Designing a nanobody against a bacterial DUF3795 domain-containing protein

Target sequence: MKQLIACCGLDCESCDARIATVKNDDELREKTAQKWSAMNNAPEITAATINCMGCRADGVKFAYCSDYCEIRKCVSGKGFNTCGDCDELDSCQIVGAVLQHAPGARENLM

Starting nanobody sequence: DVQLQASGGGSVQAGGSLRLSCVASQNSSYFFSVGWYRQVPGSQRERVALILFFKADYAGSVEGRFTISRDNAKNSIYLQMNNLKPEDSAVYYCRAESERDYWGQGTQVTVSS

Predicted structure:
């Protein structure tokens, strides 16, 4: 299992918040904040809040991922590394919707 | 039971704009995926736009012209449609996903040449 694969199987290697953080790229932070705040009508998302080292990595995580993501909470609460460790993966409707929209995520969890 | 109510459709000339709205009957903060689909009679329903977490994805035929967004405080999902073409005419359906898959009833968009 690669370290940058999220609990749900999405790939944090391609996440703009993580990329901006590890490269300390303030232009990318600003672009990402503009995109995410407009997408969610969420003016609290600013360049200063675009910080993430990755879902399963040590360090800072974007507020949604650290505070609200039910998939990450479930994985953490069961003591797993990812949803790939869960016997209910094939029947889970929570992560199942992620896997339906992003089929490569299932392969990342294997 | 969550109900999605779609609105904002109508008739418009080619090159015009419309904004579709979809209001959820309950708190929408639980939806990790929201989207818009469209269907013309005799065809399969096709995905037009999707938000999965913080990534938006668009059908190639609408990319650059359509923008999906959401507002959890208003329990609402939106589709801004610019530079409309006659081939965009369809019934548009909103969709929201959490532990269950919810669909709106649809709103008709008609673009005349």
């Amino acid at each position: 299992m690669k370290q940058l694969i999220a609990c749900c199987g999405l790939d944090c290697e391609s996440c703009d918040a993580r990329i901006a953080t590890v490269k300390n790229d303030d232009e990318l932070r600003e672009k990402t904040a503009q995109k995410w705040s407009a997408m969610n009508n969420a003016p609290e998302i600013t360049a200063a809040t675009i910080n993430c080292m990755g879902c399963r990595a040590d360090g800072v995580k974007f507020a949604y991922c650290s505070d609200y993501c039910e998939i990450r909470k479930c994985v953490s609460g069961k003591g797993f590394n990812t949803c790939g460790d869960c016997d209910e993966l094939d029947s889970c409707q929570i992560v199942g919707a992620v896997l339906q929209h992003a089929p490569g995520a299932r392969e990342n969890l294997m | 039971d969550v109900q999605l109510q779609a609105s904002g459709g109508g008739s418009v000339q080619a090159g015009g704009s419309l904004r579709l709205s979809c209001v959820a009957s309950q708190n929408s903060s639980y939806f990790f995926s929201v989207g818009w689909y469209r269907q013309v009679p005799g065809s399969q329903r096709e995905r037009v736009a999707l938000i999965l977490f913080f990534k938006a994805d668009y059908a190639g035929s609408v990319e650059g012209r359509f923008t999906i967004s959401r507002d959890n405080a208003k329990n609402s999902i939106y589709l801004q449609m610019n530079n409309l073409k006659p081939e965009d005419s369809a019934v548009y359906y909103c969709r929201a996903e959490s532990e269950r898959d919810y669909w709106g009833q649809g709103t008709q968009v008609t673009v005349s040449s």

The site on this DUF3795 protein is mostly helical, mixing hydrophobic residues such as W36, M39, F62, Y64, I94 and V98 with polar ones such as N41, E70 and H101. The starting binder meets it with all three binding loops (CDR1, CDR2 and CDR3) and part of its framework. Residues are numbered sequentially along each chain, not by an antibody scheme. All structures and changes in binding here come from computation, not experiment.

1. What happens with F32E in CDR1 plus F53W and F54I in CDR2? Computed binding goes down sharply, so the start remains the running best. Originally, binder F32 lies against target I94, A97 and V98, F53 against target L10, Y64 and V98, and F54 against target W36, F62 and Y64. The mutant cannot be placed reliably. A charge on a hydrophobic patch may be costly, but any of the three mutations could be responsible.

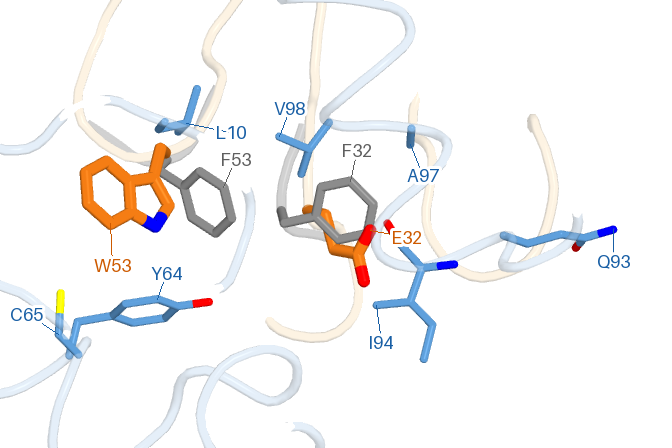
F53W and F32E laid onto the earlier pose near target L10, Y64, I94 and V98, with old side chains gray, new ones orange and target residues blue. Only one of the repeated predictions is pictured each time, with dashes for its possible hydrogen bonds; some don't hold up in repeat predictions, and the text doesn't count them.

2. How does F32W fare alongside E97Q in CDR3? This design scores far below the start and is dropped. Tryptophan adds bulk where binder F32 meets target I94, while glutamine removes the charge from a hydrogen-bond partner of target H101. With no trustworthy pose, neither effect can be confirmed.

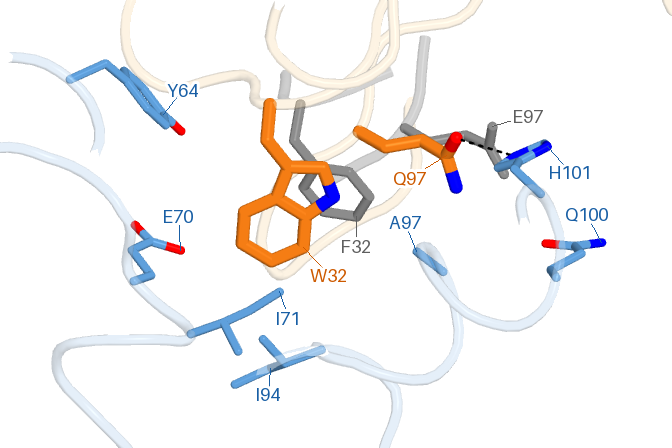
F32W and E97Q, shown with target I94, A97 and H101.

3. What does F54M do alone? It is predicted to diminish binding, so phenylalanine stays. Methionine still reaches target W36 and Y64 but loses F62, and a new contact between binder Y30 and target Y64 does not compensate. A flat ring probably fills this aromatic pocket better than a flexible chain.

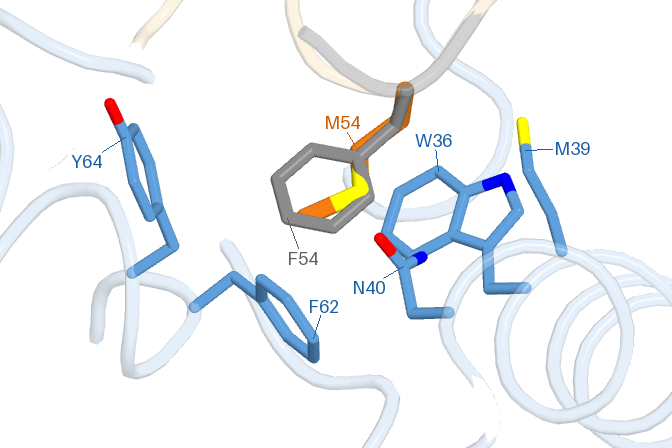
F54M among target W36, F62 and Y64.

4. And the same swap in CDR1, F32M? It comes out ahead in the prediction and becomes the running best. Methionine keeps target I94 and exchanges A97 and V98 for I71, perhaps because it can bend between the two isoleucines. Elsewhere, binder Y30 gains contact with target Y64, and binder R95 forms a hydrogen bond to target Q100.

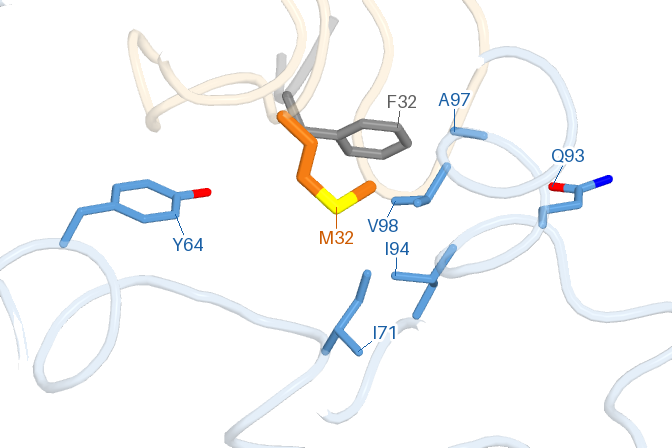
F32M beside target I71, I94, A97 and V98.

5. Where do S33D in CDR1 and F54V take the design? Far behind the running best in the prediction, so neither is kept. Binder S33 only grazes target H101, whereas F54 sits among target W36, F62 and Y64. Valine may be too short for that pocket, though the mutant has no dependable pose and the added charge could also matter.

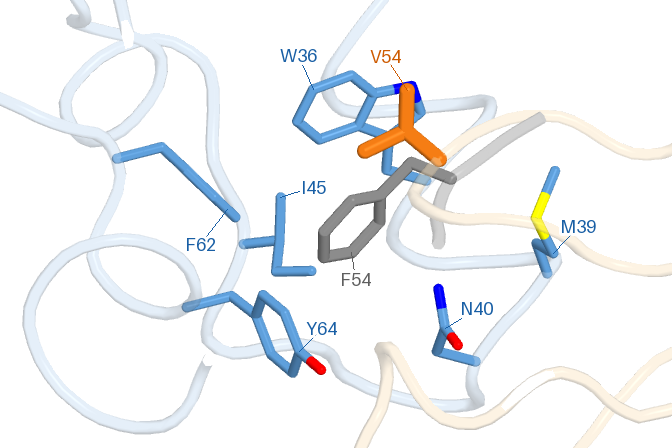
F54V laid onto the earlier pose, with target W36, F62 and Y64.

6. What comes of Y30R in CDR1 with E97Y and S98R in CDR3? Computed binding goes down steeply, and the set is discarded. Binder residue 30 moves from target Y64 to Y68. Y97 gives up the hydrogen bond to target H101 for one to the backbone of target Q93, and R98 finds no lasting partner. Although binder R95 picks up target H101, binder M32 and E99 both leave target I94, which may contribute to the loss.

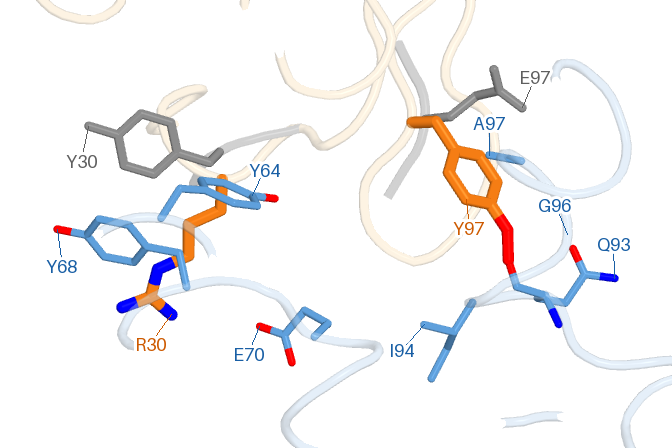
E97Y and Y30R near target Y64, Y68, Q93 and A97.

7. How about S29L in CDR1 with E99R in CDR3? The pair is predicted to boost binding and joins the running best. Binder E99 sits near another negative charge, target E70. Arginine turns that repulsion into a salt bridge while still resting on target I94. This seems the likelier source of the gain, since L29 only brushes target Y64 and Y68, but the two mutations are not separated here.

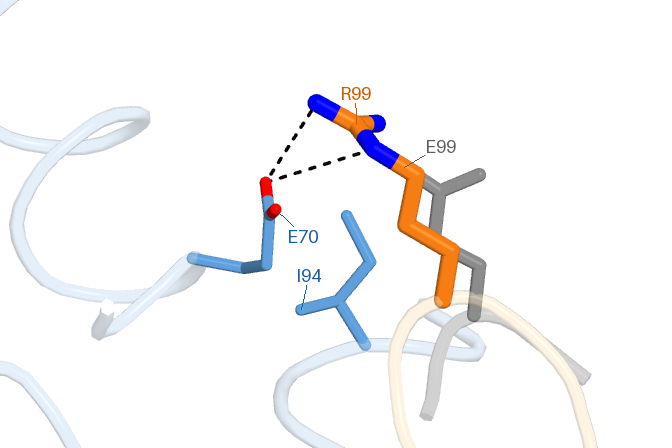
E99R with target E70 and I94.

8. What follows from Y30F, which removes one hydroxyl group? The design scores far below the running best, so tyrosine stays. The ring moves from target Y68 to Y64, and the whole pose shifts. Binder M32 loses target I71 and I94, and binder R47 loses its hydrogen bond to target H101, while binder F31 and L52 gain target E70 and A97, respectively. The contacts do not reveal why the hydroxyl matters so much.

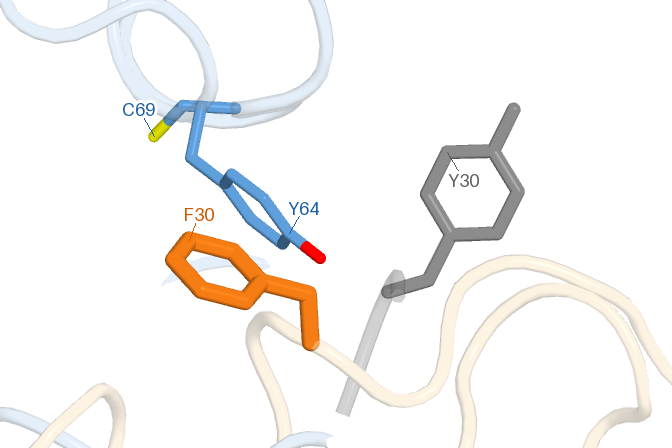
Y30F near target Y64 and C69, with the old binder laid onto the new pose.

9. What about the neighbouring mutation, F31N? Computed binding holds about level, and the running best is unchanged. Binder F31 only skims target Y64, and asparagine makes no steady contact, so little seems to be at stake. Elsewhere, binder F54 gains target N40, while binder R95 loses its bond to target Q100.

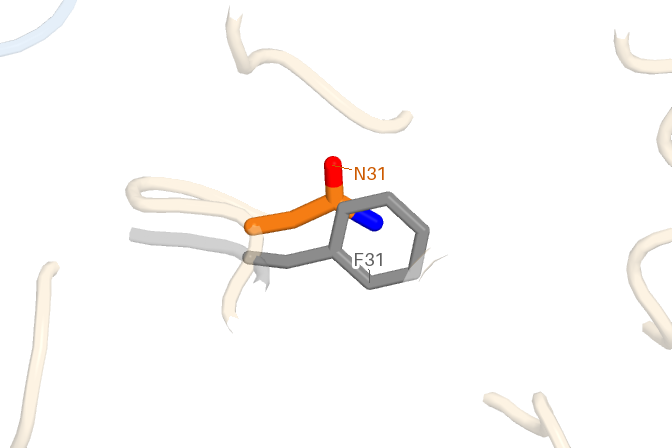
F31N, with no target residue close enough to draw.

10. How do M32T, K55Y and S98Y, one in each loop, perform together? They score above the running best, and all are carried forward. Threonine rests on target A97 instead of I71 and I94. Y55 only lightly touches target S14, C15 and M39, whereas Y98 lies against target E70, replacing a serine that hardly reached the target. Binder F53 also gains target C69. The added packing may explain the gain, but no single mutation can take the credit.

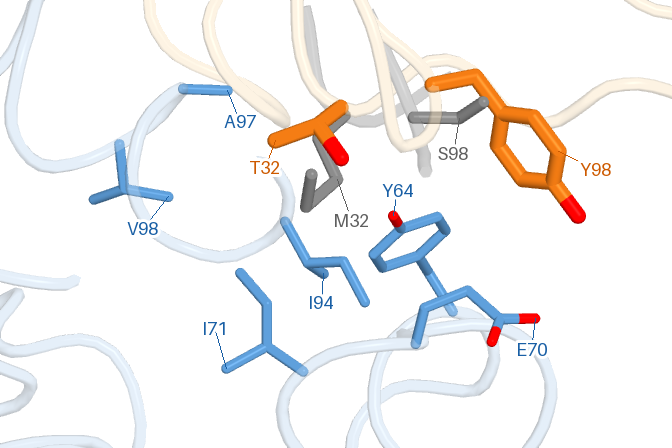
M32T and S98Y with target E70, I71, I94 and A97.

11. What is the effect of F53M and Y55P in CDR2? They are predicted to diminish binding greatly and are left out. Methionine keeps target Y64 and V98 but trades L10 and C69 for I71. Proline meets target W36, and binder L52 reaches target H101. Losing the ring at 53, constraining the loop with proline, or both could outweigh these new contacts.

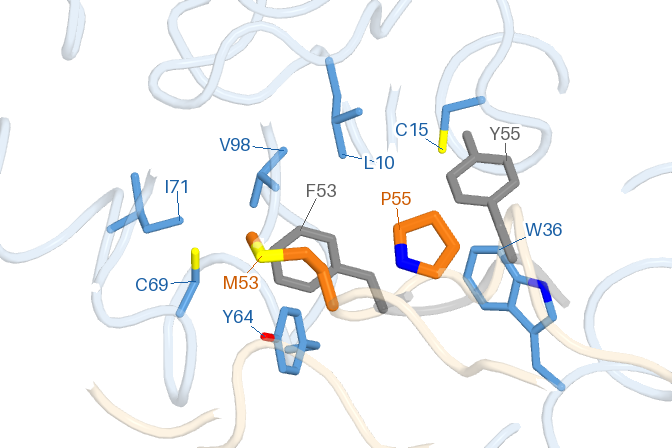
F53M and Y55P amid target L10, W36, Y64, C69 and V98.

12. Where does R100M in CDR3 land? It scores about the same as the running best and is not adopted. Arginine and methionine alike make only glancing contact with target Q93, which suggests that this position contributes little to the interface.

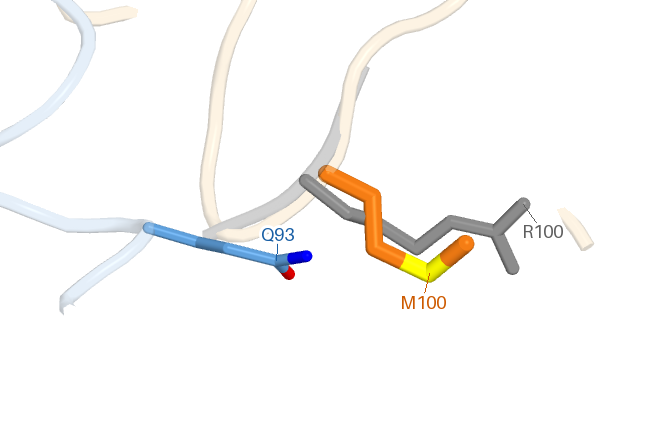
R100M next to target Q93.

13. What if CDR2 takes I51W, F53L and Y55K? The design comes out far behind in the prediction and is set aside. In the running best, binder I51 leans on target M39, and F53 sits among target L10, Y64, C69 and V98. Tryptophan might crowd the first spot and leucine underfill the second, while lysine simply restores the starting residue. No reliable pose is available to check this.

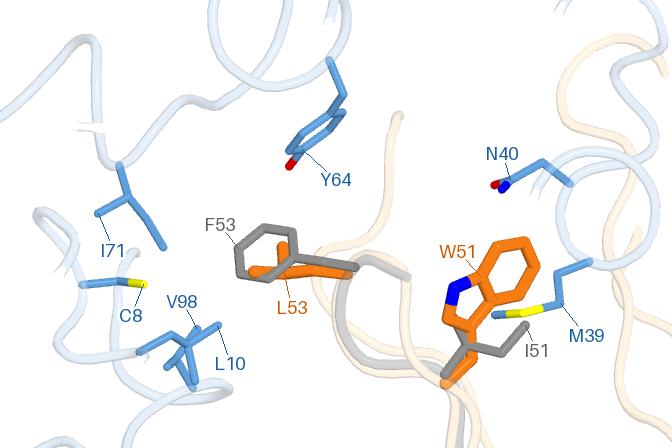
F53L and I51W with target L10, M39, Y64 and V98.

14. How does the binder respond to F54S with R99P? Computed binding goes down by a wide margin, and neither is retained. Serine keeps target W36 but loses N40, F62 and Y64. Proline gives up both the salt bridge to target E70 and the contact with I94, although binder Y98 takes over the latter. Either mutation could plausibly do the damage.

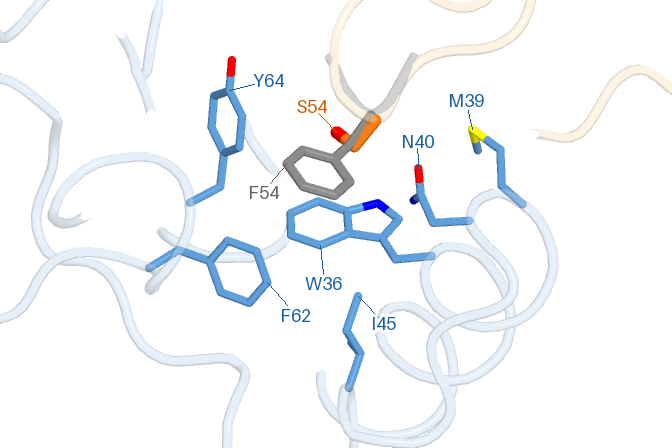
F54S facing target W36, N40, F62 and Y64.

15. What do L50I and L52V in CDR2 do together with R95H in CDR3? They score far below the running best, which stands. I50 still touches target H101, and V52 keeps target V98 while adding H101. Histidine, however, loses the hydrogen bond to target Q100, binder E97 loses its bond to target H101, and binder R70 stops packing against target N40. These losses may add up, since the Q100 bond also disappears with F31N at no evident cost.

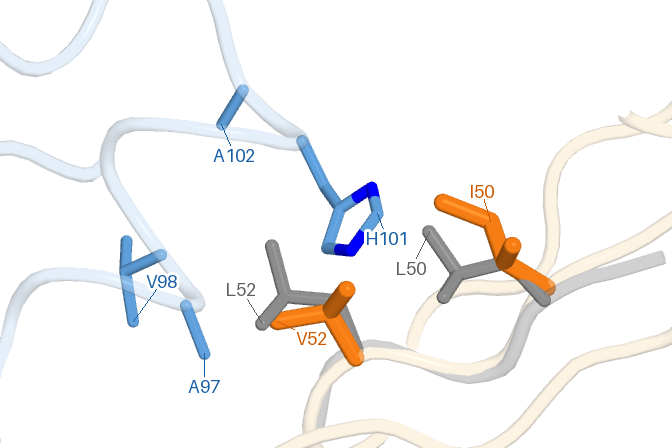
L52V and L50I beside target V98 and H101.

16. What does R99Y do on its own? It is predicted to diminish binding, so arginine stays. Tyrosine preserves the contact with target I94 but cannot form the salt bridge to target E70, and binder F53 slips off target C69. This suggests that the positive charge at 99 adds something beyond packing.

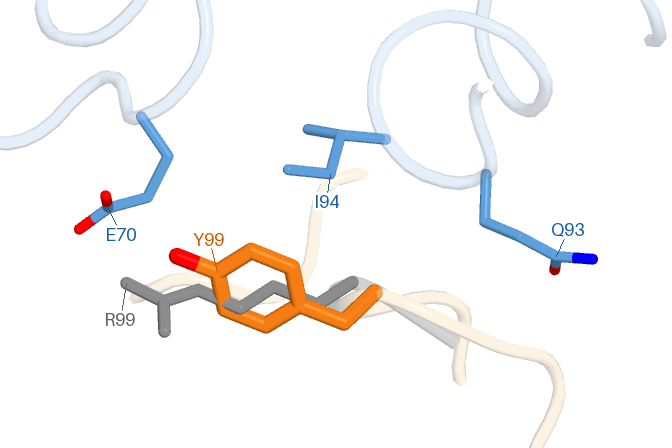
R99Y near target E70, Q93 and I94.

The best design overall is design 10, which differs from the start by S29L, F32T, K55Y, S98Y and E99R. It comes out far ahead of the start in the prediction, and its interface is modelled with confidence.

Final nanobody sequence: DVQLQASGGGSVQAGGSLRLSCVASQNSLYFTSVGWYRQVPGSQRERVALILFFYADYAGSVEGRFTISRDNAKNSIYLQMNNLKPEDSAVYYCRAEYRRDYWGQGTQVTVSS

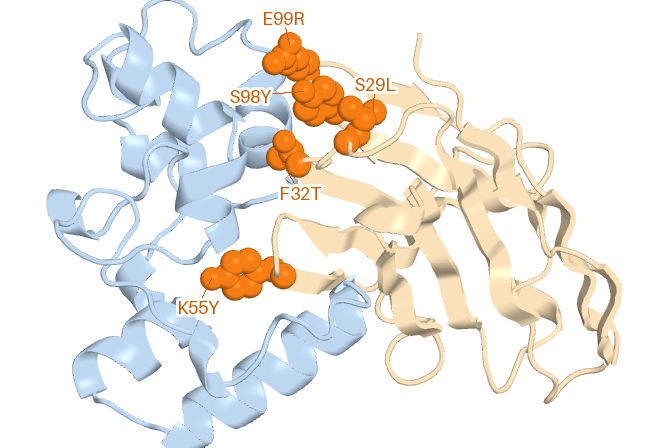
The whole final complex, with the target pale blue, the binder pale orange and side chains that differ from the start as orange spheres.

What does this target want from a binder? The predictions favor a hydrophobic CDR2, with F53 against target L10, Y64, C69 and V98, and F54 against target W36, N40, F62 and Y64. Around these rings, binder L50, I51 and L52 cover target H101, M39 and V98, respectively. In CDR1, they favor tyrosine at 30, beside target Y64 and Y68. Position 32 needs no ring: methionine scores above phenylalanine, and the best design carries threonine.

In CDR3, the predictions favor arginine at 99 to pair with target E70, with Y98 alongside. The best model also keeps hydrogen bonds from binder R95 to target Q100 and from binder R47 and E97 to target H101. Its framework residues S69, R70 and D71 lie along target M39 to N41, although no mutation tests them.

The predictions argue against a negative charge facing target E70, a smaller or non-aromatic side chain at binder position 54, and removing the hydroxyl of binder Y30. Replacing binder F53 or E97 also looks risky, though those mutations appear only in combinations. Binder positions 31 and 100 each tolerate the one substitution tried and seem the freest to vary.